Designing a nanobody against glutathione-dependent formaldehyde-activating enzyme

The target is glutathione-dependent formaldehyde-activating enzyme: MKKGSCLCGGVQYELQGDLRNSVACHCVQCRKTSGHYVSATQVGPEQLTITKDETLSWYQSSPQAQRGFCNQCGSSLFWRHEADNGAVSVMSGTLDGATGITTEKHIFVADKGDYYNIADDVPQREQ

The starting nanobody, numbered sequentially rather than by an antibody scheme: DVQLVESGGGLVQPGGSLRLSCAASESTFSKNDNAWYRQGPGEQRELVAVIFLKGKKNYADSVKGRFTISRDNAKNMVYLLMSNLRPEDTAVYYCNRLYHGPWGQGTQVTVSS

Co-folded model of the target and the binder:
């Protein structure tokens, strides 16, 4: 079991079971919500338990997708698509302590910002 | 604290129908994503259906086309209409806010001939 939180502690959560290795997403929304790109793992709905949600807000970022964030400190924590049966992406940087995961691929590289290079040999997808 | 109580379970033949109900002690369903989960004998609990705050619905592949989640804010109720039931649907069914516990007693659904 892994635990995670936003910067101010107003959102806290637990993840049960194994975590998928993270995906680096370079899409425009991930750039705007993080200031760079995001790293996220993904879990099924039975694996996530939100234990504190006092400052949690959900933003409808597209017709079928929502982003969970802390409305006090600004931390981006979650992304979900309504077609994914409650599965949820969890931003790797919001996990407390050692995560045990590494980057397995980059997606939406066609939207990557010009201010950095991807220096690893991990597979890249345009979208 | 809001208390959620499941009801409407029972014994039903394959192909039959059943409607589960989830009652809340306070008016809460219009403010949350609501979900039905189930846990079969010796199995892990799984998400069956969700109704998101804005009303969009989604279902596990195993029940898609057979189950319908709905919400009645005036009655403070969430429902799961189950049609064309199969023995594999035998489980204890639980309602809750999506991604939250703790879990109540649930309501038993048994599908057998």
């Amino acid at each position: 079991m892994k635990k995670g939180s936003c910067l101010c502690g107003g959102v806290q959560y637990e993840l049960q079971g194994d975590l998928r290795n993270s995906v680096a997403c370079h899409c425009v929304q991930c750039r705007k919500t993080s200031g760079h790109y995001v790293s996220a793992t993904q879990v099924g709905p039975e694996q996530l338990t939100i234990t504190k949600d006092e400052t949690l807000s959900w933003y409808q970022s597209s017709p079928q997708a929502q982003r969970g964030f802390c409305n006090q400190c600004g931390s981006s924590l979650f992304w979900r698509h309504e077609a994914d049966n409650g599965a949820v992406s969890v931003m790797s940087g919001t996990l407390d302590g050692a995560t045990g995961i590494t980057t397995e691929k980059h997606i939406f590289v066609a939207d990557k910002g010009d201010y950095y290079n991807i220096a690893d040999d991990v597979p890249q997808r345009e979208q | 604290d809001v208390q959620l109580v499941e009801s409407g379970g029972g014994l039903v033949q394959p192909g039959g129908s059943l409607r589960l109900s989830c009652a809340a002690s306070e008016s809460t369903f219009s403010k949350n994503d609501n979900a039905w989960y189930r846990q079969g004998p010796g199995e892990q609990r799984e998400l069956v259906a969700v109704i998101f705050l804005k009303g969009k619905k989604n279902y596990a592949d195993s029940v898609k086309g057979r189950f319908t989640i709905s919400r009645d804010n005036a009655k403070n109720m969430v429902y799961l209409l189950m049609s064309n039931l199969r023995p594999e649907d035998t489980a204890v069914y639980y309602c809750n806010r999506l991604y939250h516990g703790p879990w109540g007693q649930g309501t038993q659904v048994t599908v057998s001939s």

All structures and binding effects here come from computation, not from measurement.

Trial 1. Problem: How does the starting binder respond to changing tyrosine 99 to asparagine and histidine 100 to tryptophan, both in CDR3? Solution: It is predicted to bind far worse and the pair is dropped. Tyr99 normally nestles among target Pro45, Leu48, Ile50, Trp58, Arg80 and Val88, while His100 touches target Ile50 and hydrogen-bonds to Asp53. The variant has no reliable modelled placement. Losing a ring from this mostly hydrophobic pocket is a plausible cause, but either replacement could contribute.

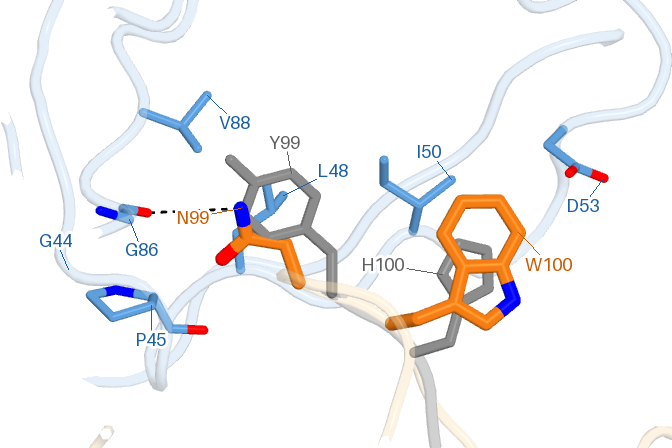
Tyrosine 99 to asparagine and histidine 100 to tryptophan near target Pro45, Ile50 and Asp53, with old side chains gray, new ones orange and target residues blue. In every panel, a dashed line is a polar contact in that particular model; the text follows the consensus of the predictions, so the two can differ.

Trial 2. Problem: What follows from changing phenylalanine 52 to serine in CDR2? Solution: The modelled interaction gets weaker, so the starting design remains the current lead. Phe52 rests against target Arg80 and Glu82, whereas serine, probably too short to reach them, makes no lasting contact. Binder Leu47 also loses its backbone hydrogen bond to target Glu46.

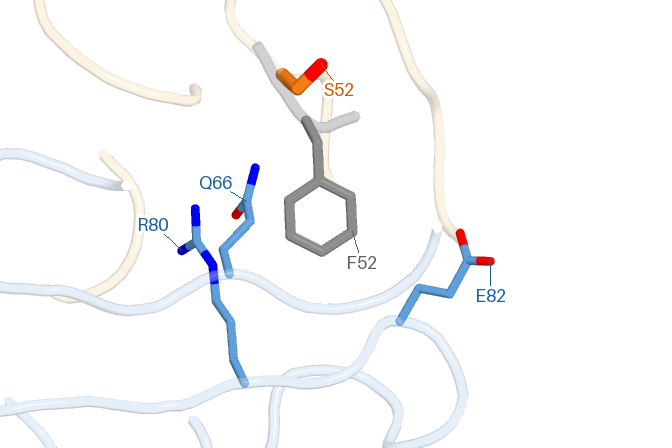
Phenylalanine 52 to serine beside target Gln66, Arg80 and Glu82.

Trial 3. Problem: What is the combined effect of phenylalanine 52 to methionine, asparagine 58 to methionine and tyrosine 99 to arginine? Solution: The variant underperforms badly in silico and is discarded. No trustworthy complex emerges. Two contacting rings disappear, along with the CDR2 asparagine that hydrogen-bonds to the backbone of target Glu82, so the blame cannot be assigned to one replacement.

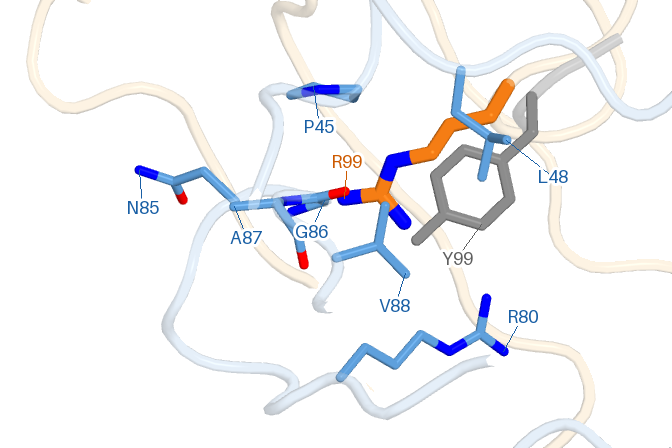
Tyrosine 99 to arginine, overlaid on the earlier pose near target Pro45, Leu48 and Arg80.

Trial 4. Problem: What does tyrosine 99 to isoleucine do alone? Solution: It is predicted to impair binding severely, and tyrosine stays. Besides filling its pocket, Tyr99 hydrogen-bonds to the backbone of target Gly86 and pairs backbone to backbone with target Ile50. The isoleucine variant cannot be placed with confidence, suggesting that hydrophobicity is insufficient without tyrosine's reach, flat ring or hydroxyl.

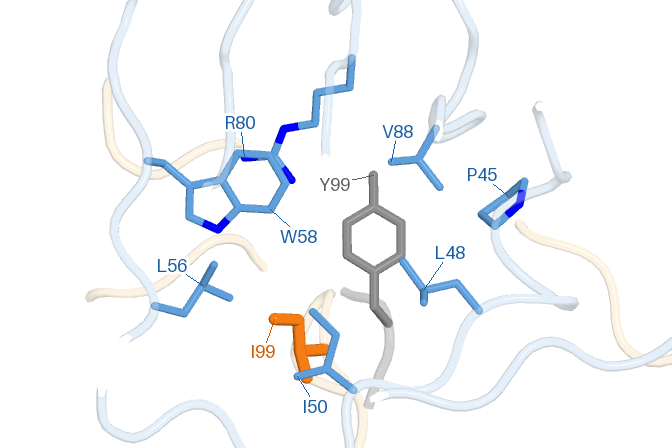
Tyrosine 99 to isoleucine, overlaid on the earlier pose among target Leu48, Ile50 and Trp58.

Trial 5. Problem: How does aspartate 33 to glutamate in CDR1 fare? Solution: It outperforms the starting design in silico and becomes the current lead. Both acids form a salt bridge with target Arg80. Glutamate's extra carbon may ease the geometry, but the contacts do not explain the gain: binder Leu47 loses its hydrogen bond to target Glu46, and binder Asn58 and Tyr59 lose interactions with target Asn85.

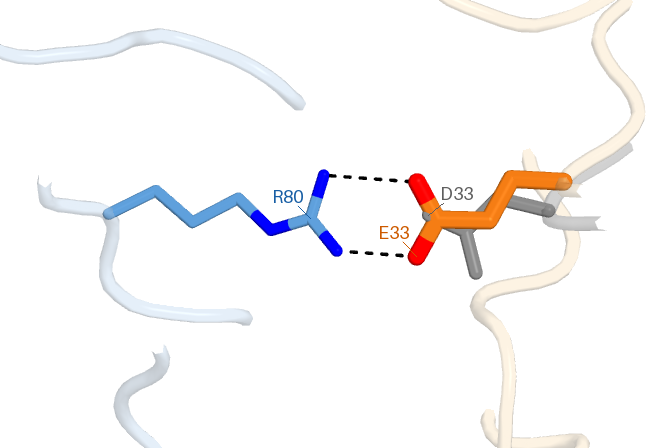
Aspartate 33 to glutamate beside target Arg80.

Trial 6. Problem: What happens with lysine 54 to serine and tyrosine 59 to leucine in CDR2, plus arginine 97 to tyrosine in CDR3? Solution: The predicted effect is negative, and none is kept. Positions 54 and 59 only graze the target before and after. Arg97, however, has a salt bridge to target Asp53, while the neutral tyrosine finds no stable partner. That loss may matter, though it is not tested separately.

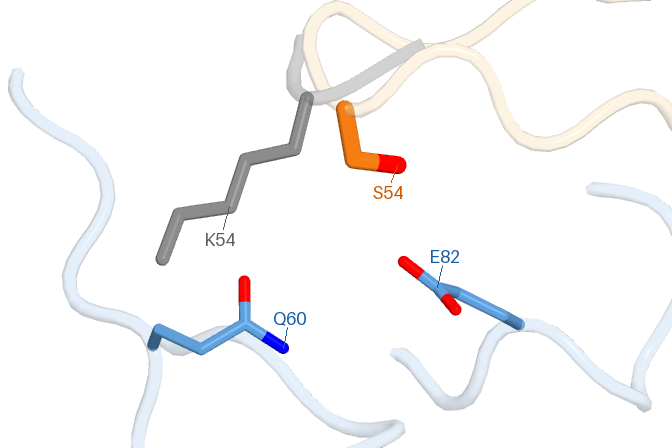
Lysine 54 to serine near target Gln60 and Glu82.

Trial 7. Problem: What comes of leucine 98 to methionine in CDR3? Solution: The modelled interaction gets much weaker, so leucine is retained. Leu98 only brushes target Arg80, while methionine lies against target Gly86. These contacts do not account for so large a drop; perhaps leucine helps shape the loop that presents Tyr99.

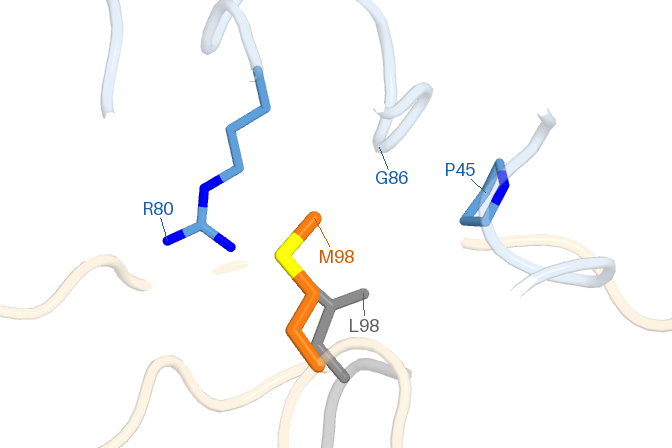
Leucine 98 to methionine near target Pro45, Arg80 and Gly86.

Trial 8. Problem: How do lysine 54 to glutamine, lysine 56 to threonine and tyrosine 99 to isoleucine work together? Solution: The variant is predicted to bind far worse and is set aside. It gives up the salt bridge from Lys56 to target Glu82 as well as the Tyr99 ring, and its placement is uncertain. Given trial 4, the isoleucine could suffice to explain this, so little is learned about the other replacements.

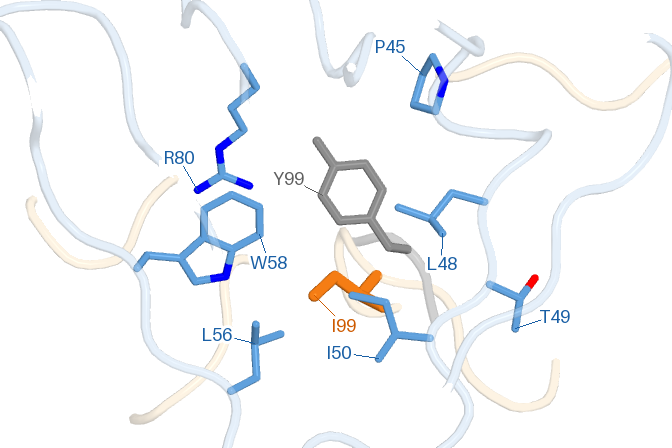
Tyrosine 99 to isoleucine, superimposed on the earlier pose near target Pro45, Ile50 and Trp58.

Trial 9. Problem: What is expected from glycine 101 to aspartate in CDR3? Solution: It underperforms the current lead in silico, and glycine stays. Aspartate turns a glancing contact with target Thr49 into real packing, and binder Asn58 gains a hydrogen bond to the backbone of target Ala83. The added contacts leave the decline unexplained, although losing glycine's flexibility or partly burying a charge could be costly.

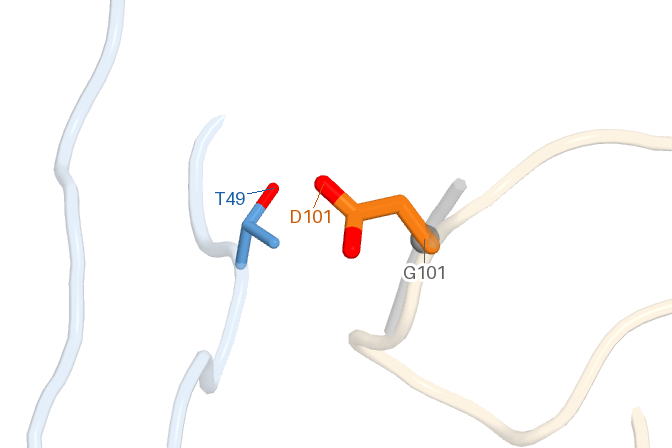
Glycine 101 to aspartate beside target Thr49.

Trial 10. Problem: What difference does lysine 54 to arginine make? Solution: Predicted binding is essentially unchanged, and the current lead stands. Lysine scarcely reaches target Gln60. Arginine leans on it, hydrogen-bonds to the backbone of target Pro63 and forms a salt bridge with target Glu82; binder Leu47 also regains its bond to target Glu46. The cost of stripping water from these polar groups may offset the new interactions.

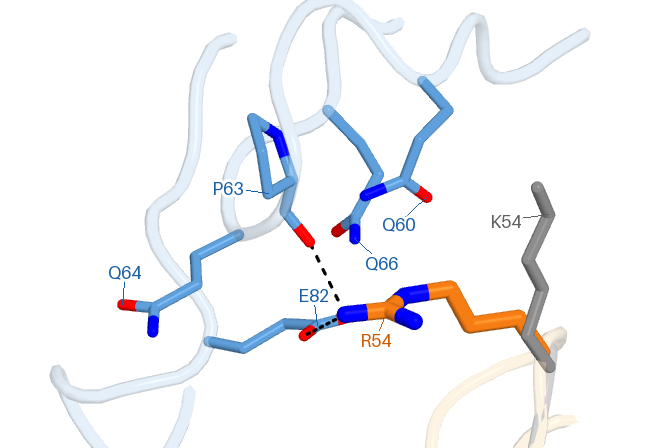
Lysine 54 to arginine near target Gln60, Pro63 and Glu82.

Trial 11. Problem: What results from tyrosine 59 to tryptophan with tyrosine 99 to aspartate? Solution: The predicted effect is strongly negative, and both are dropped. The variant has no dependable bound arrangement. Tyr59 only skims target Asn85, so the likelier cause is exchanging the Tyr99 ring for a short, charged group poorly suited to a hydrophobic pocket.

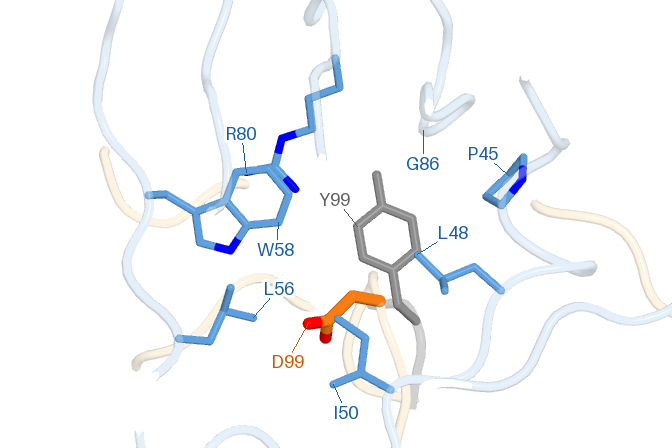
Tyrosine 99 to aspartate, overlaid on the earlier pose near target Leu48, Ile50 and Trp58.

Trial 12. Problem: How does the binder fare with glutamate 33 to aspartate, lysine 54 to arginine and lysine 56 to threonine? Solution: The set is predicted to improve binding and becomes the current lead. Asp33 keeps the salt bridge to target Arg80. Thr56 hydrogen-bonds to target Glu82 in place of lysine's salt bridge, while Arg54 now pairs with that charge and bonds to the backbone of target Pro63. The two CDR2 residues may complement each other around Glu82, but no single replacement can be credited.

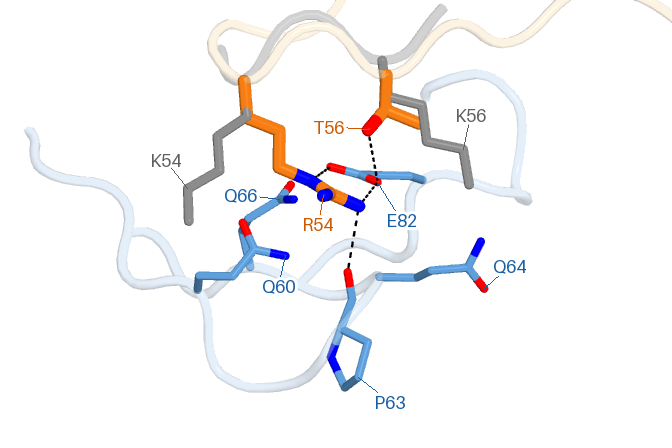
Lysine 56 to threonine and lysine 54 to arginine near target Pro63 and Glu82.

Trial 13. Problem: In this background, what does tyrosine 99 to isoleucine do? Solution: The variant underperforms by a wide margin in silico and is rejected. Tyrosine occupies its usual pocket around target Leu48, Ile50 and Trp58, whereas isoleucine yields no convincing complex. The revised CDR2 apparently cannot compensate for the missing ring.

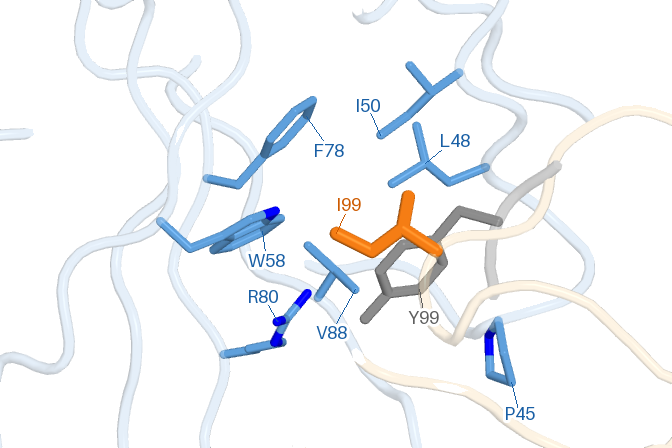
Tyrosine 99 to isoleucine among target Leu48, Ile50, Trp58 and Phe78.

Trial 14. Problem: What is the effect of leucine 98 to phenylalanine with glycine 101 to aspartate? Solution: Together they are predicted to impair binding greatly, so neither is kept. Phe98 presses on target Pro45 and Gly86, where leucine makes little contact, and position 101 still only grazes target Thr49. Binder Leu47 and Asn58 lose packing against target Asn85 and Ala83, respectively, which suggests that added bulk shifts the fit.

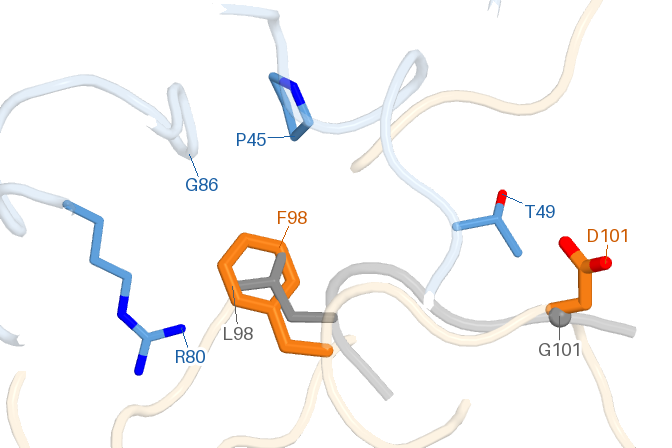
Leucine 98 to phenylalanine and glycine 101 to aspartate near target Pro45, Thr49 and Gly86.

Trial 15. Problem: What follows from tyrosine 59 to alanine with histidine 100 to tyrosine? Solution: The modelled interaction gets stronger, making this the current lead. Tyr100 preserves histidine's contact with target Ile50 and hydrogen bond to target Asp53, and adds packing against that aspartate. Ala59 makes a backbone hydrogen bond to target Asn85, which Tyr59 only brushes, and binder Asn58 trades packing on target Ala83 for a bond to its backbone. Either replacement, or both, may supply the gain.

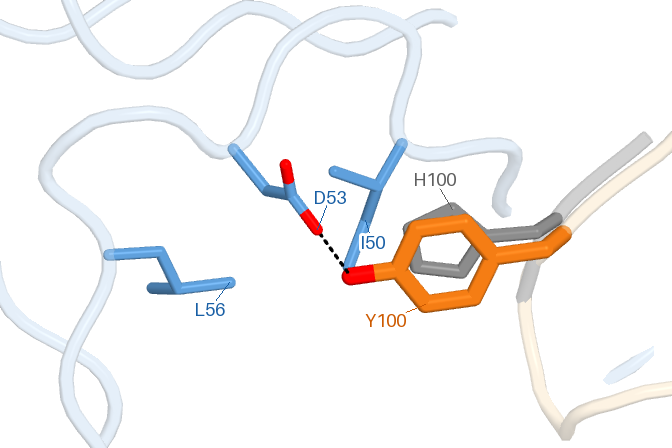
Histidine 100 to tyrosine beside target Ile50, Asp53 and Leu56.

Trial 16. Problem: How do aspartate 33 to glutamate, asparagine 58 to histidine and tyrosine 99 to arginine perform together? Solution: The variant is predicted to bind far worse and is not adopted. Its position on the target is unresolved. Arginine at 99 would bring positive charge into a largely nonpolar pocket beside target Arg80, and replacing Asn58 may also break bonds to the backbones of target Glu82 and Ala83.

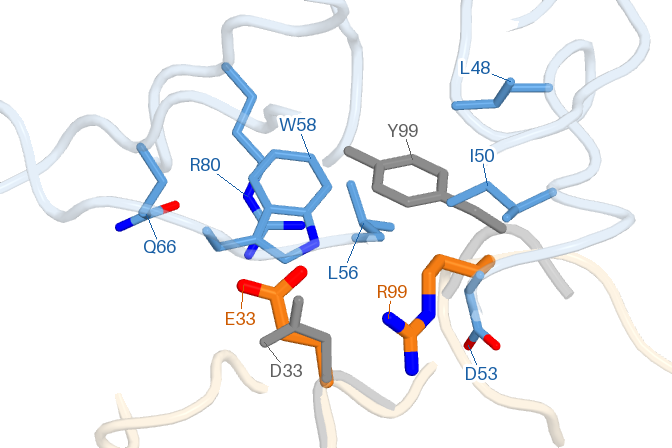
Tyrosine 99 to arginine and aspartate 33 to glutamate, overlaid on the earlier pose near target Ile50, Trp58 and Arg80.

Trial 17. Problem: What happens on changing leucine 98 to tryptophan? Solution: The predicted effect is large and negative, leaving the current lead in place. Leu98 lightly touches target Pro45, Arg80 and Gly86, while the tryptophan variant has no reliable placement. Crowding is possible, but the much smaller methionine also underperforms in silico, so leucine's branched shape may matter as much as its size.

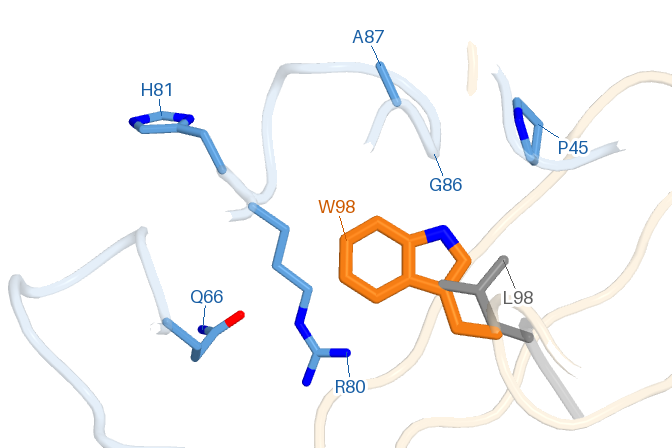
Leucine 98 to tryptophan near target Pro45, Arg80 and Gly86.

The best design overall comes from trial 15 and is predicted to bind far better than the start, with a confidently modelled interface. It carries lysine 54 to arginine, lysine 56 to threonine, tyrosine 59 to alanine and histidine 100 to tyrosine, with position 33 back at aspartate.

Its sequence is: DVQLVESGGGLVQPGGSLRLSCAASESTFSKNDNAWYRQGPGEQRELVAVIFLRGTKNAADSVKGRFTISRDNAKNMVYLLMSNLRPEDTAVYYCNRLYYGPWGQGTQVTVSS

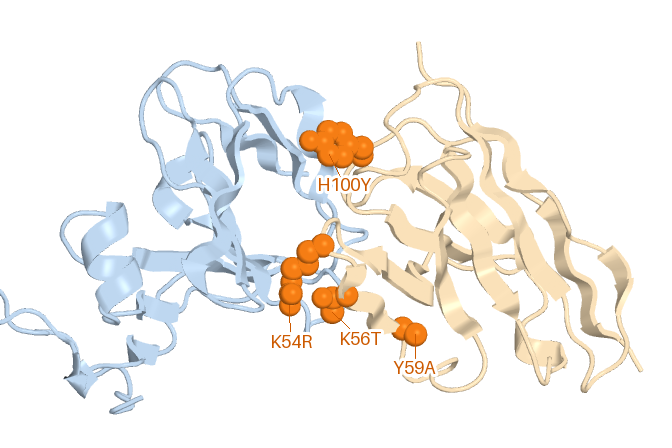
The final complex, with the target pale blue, the binder pale orange and side chains that differ from the start as orange spheres.

Above all, the predictions favor tyrosine at binder position 99, filling the pocket of target Pro45, Leu48, Ile50, Trp58 and Val88 and bonding to the target backbone. Around it they favor Leu98, Gly101 and a hydrogen-bonding ring at 100 facing target Ile50 and Asp53, with Tyr100 supported only jointly with Ala59.

At target Arg80 and Glu82, they favor an acid at binder position 33, the ring of Phe52 and a polar group of Arg54, Thr56 and Asn58. Binder framework residues Tyr37 and Leu47 add contacts with target Glu46 and Pro45, though neither is varied.

The predictions argue against aliphatic, small polar or charged residues at 99, methionine or aromatic rings at 98, serine at 52 and aspartate at 101. Extra contacts alone are a poor guide, since several replacements add them without improving predicted binding.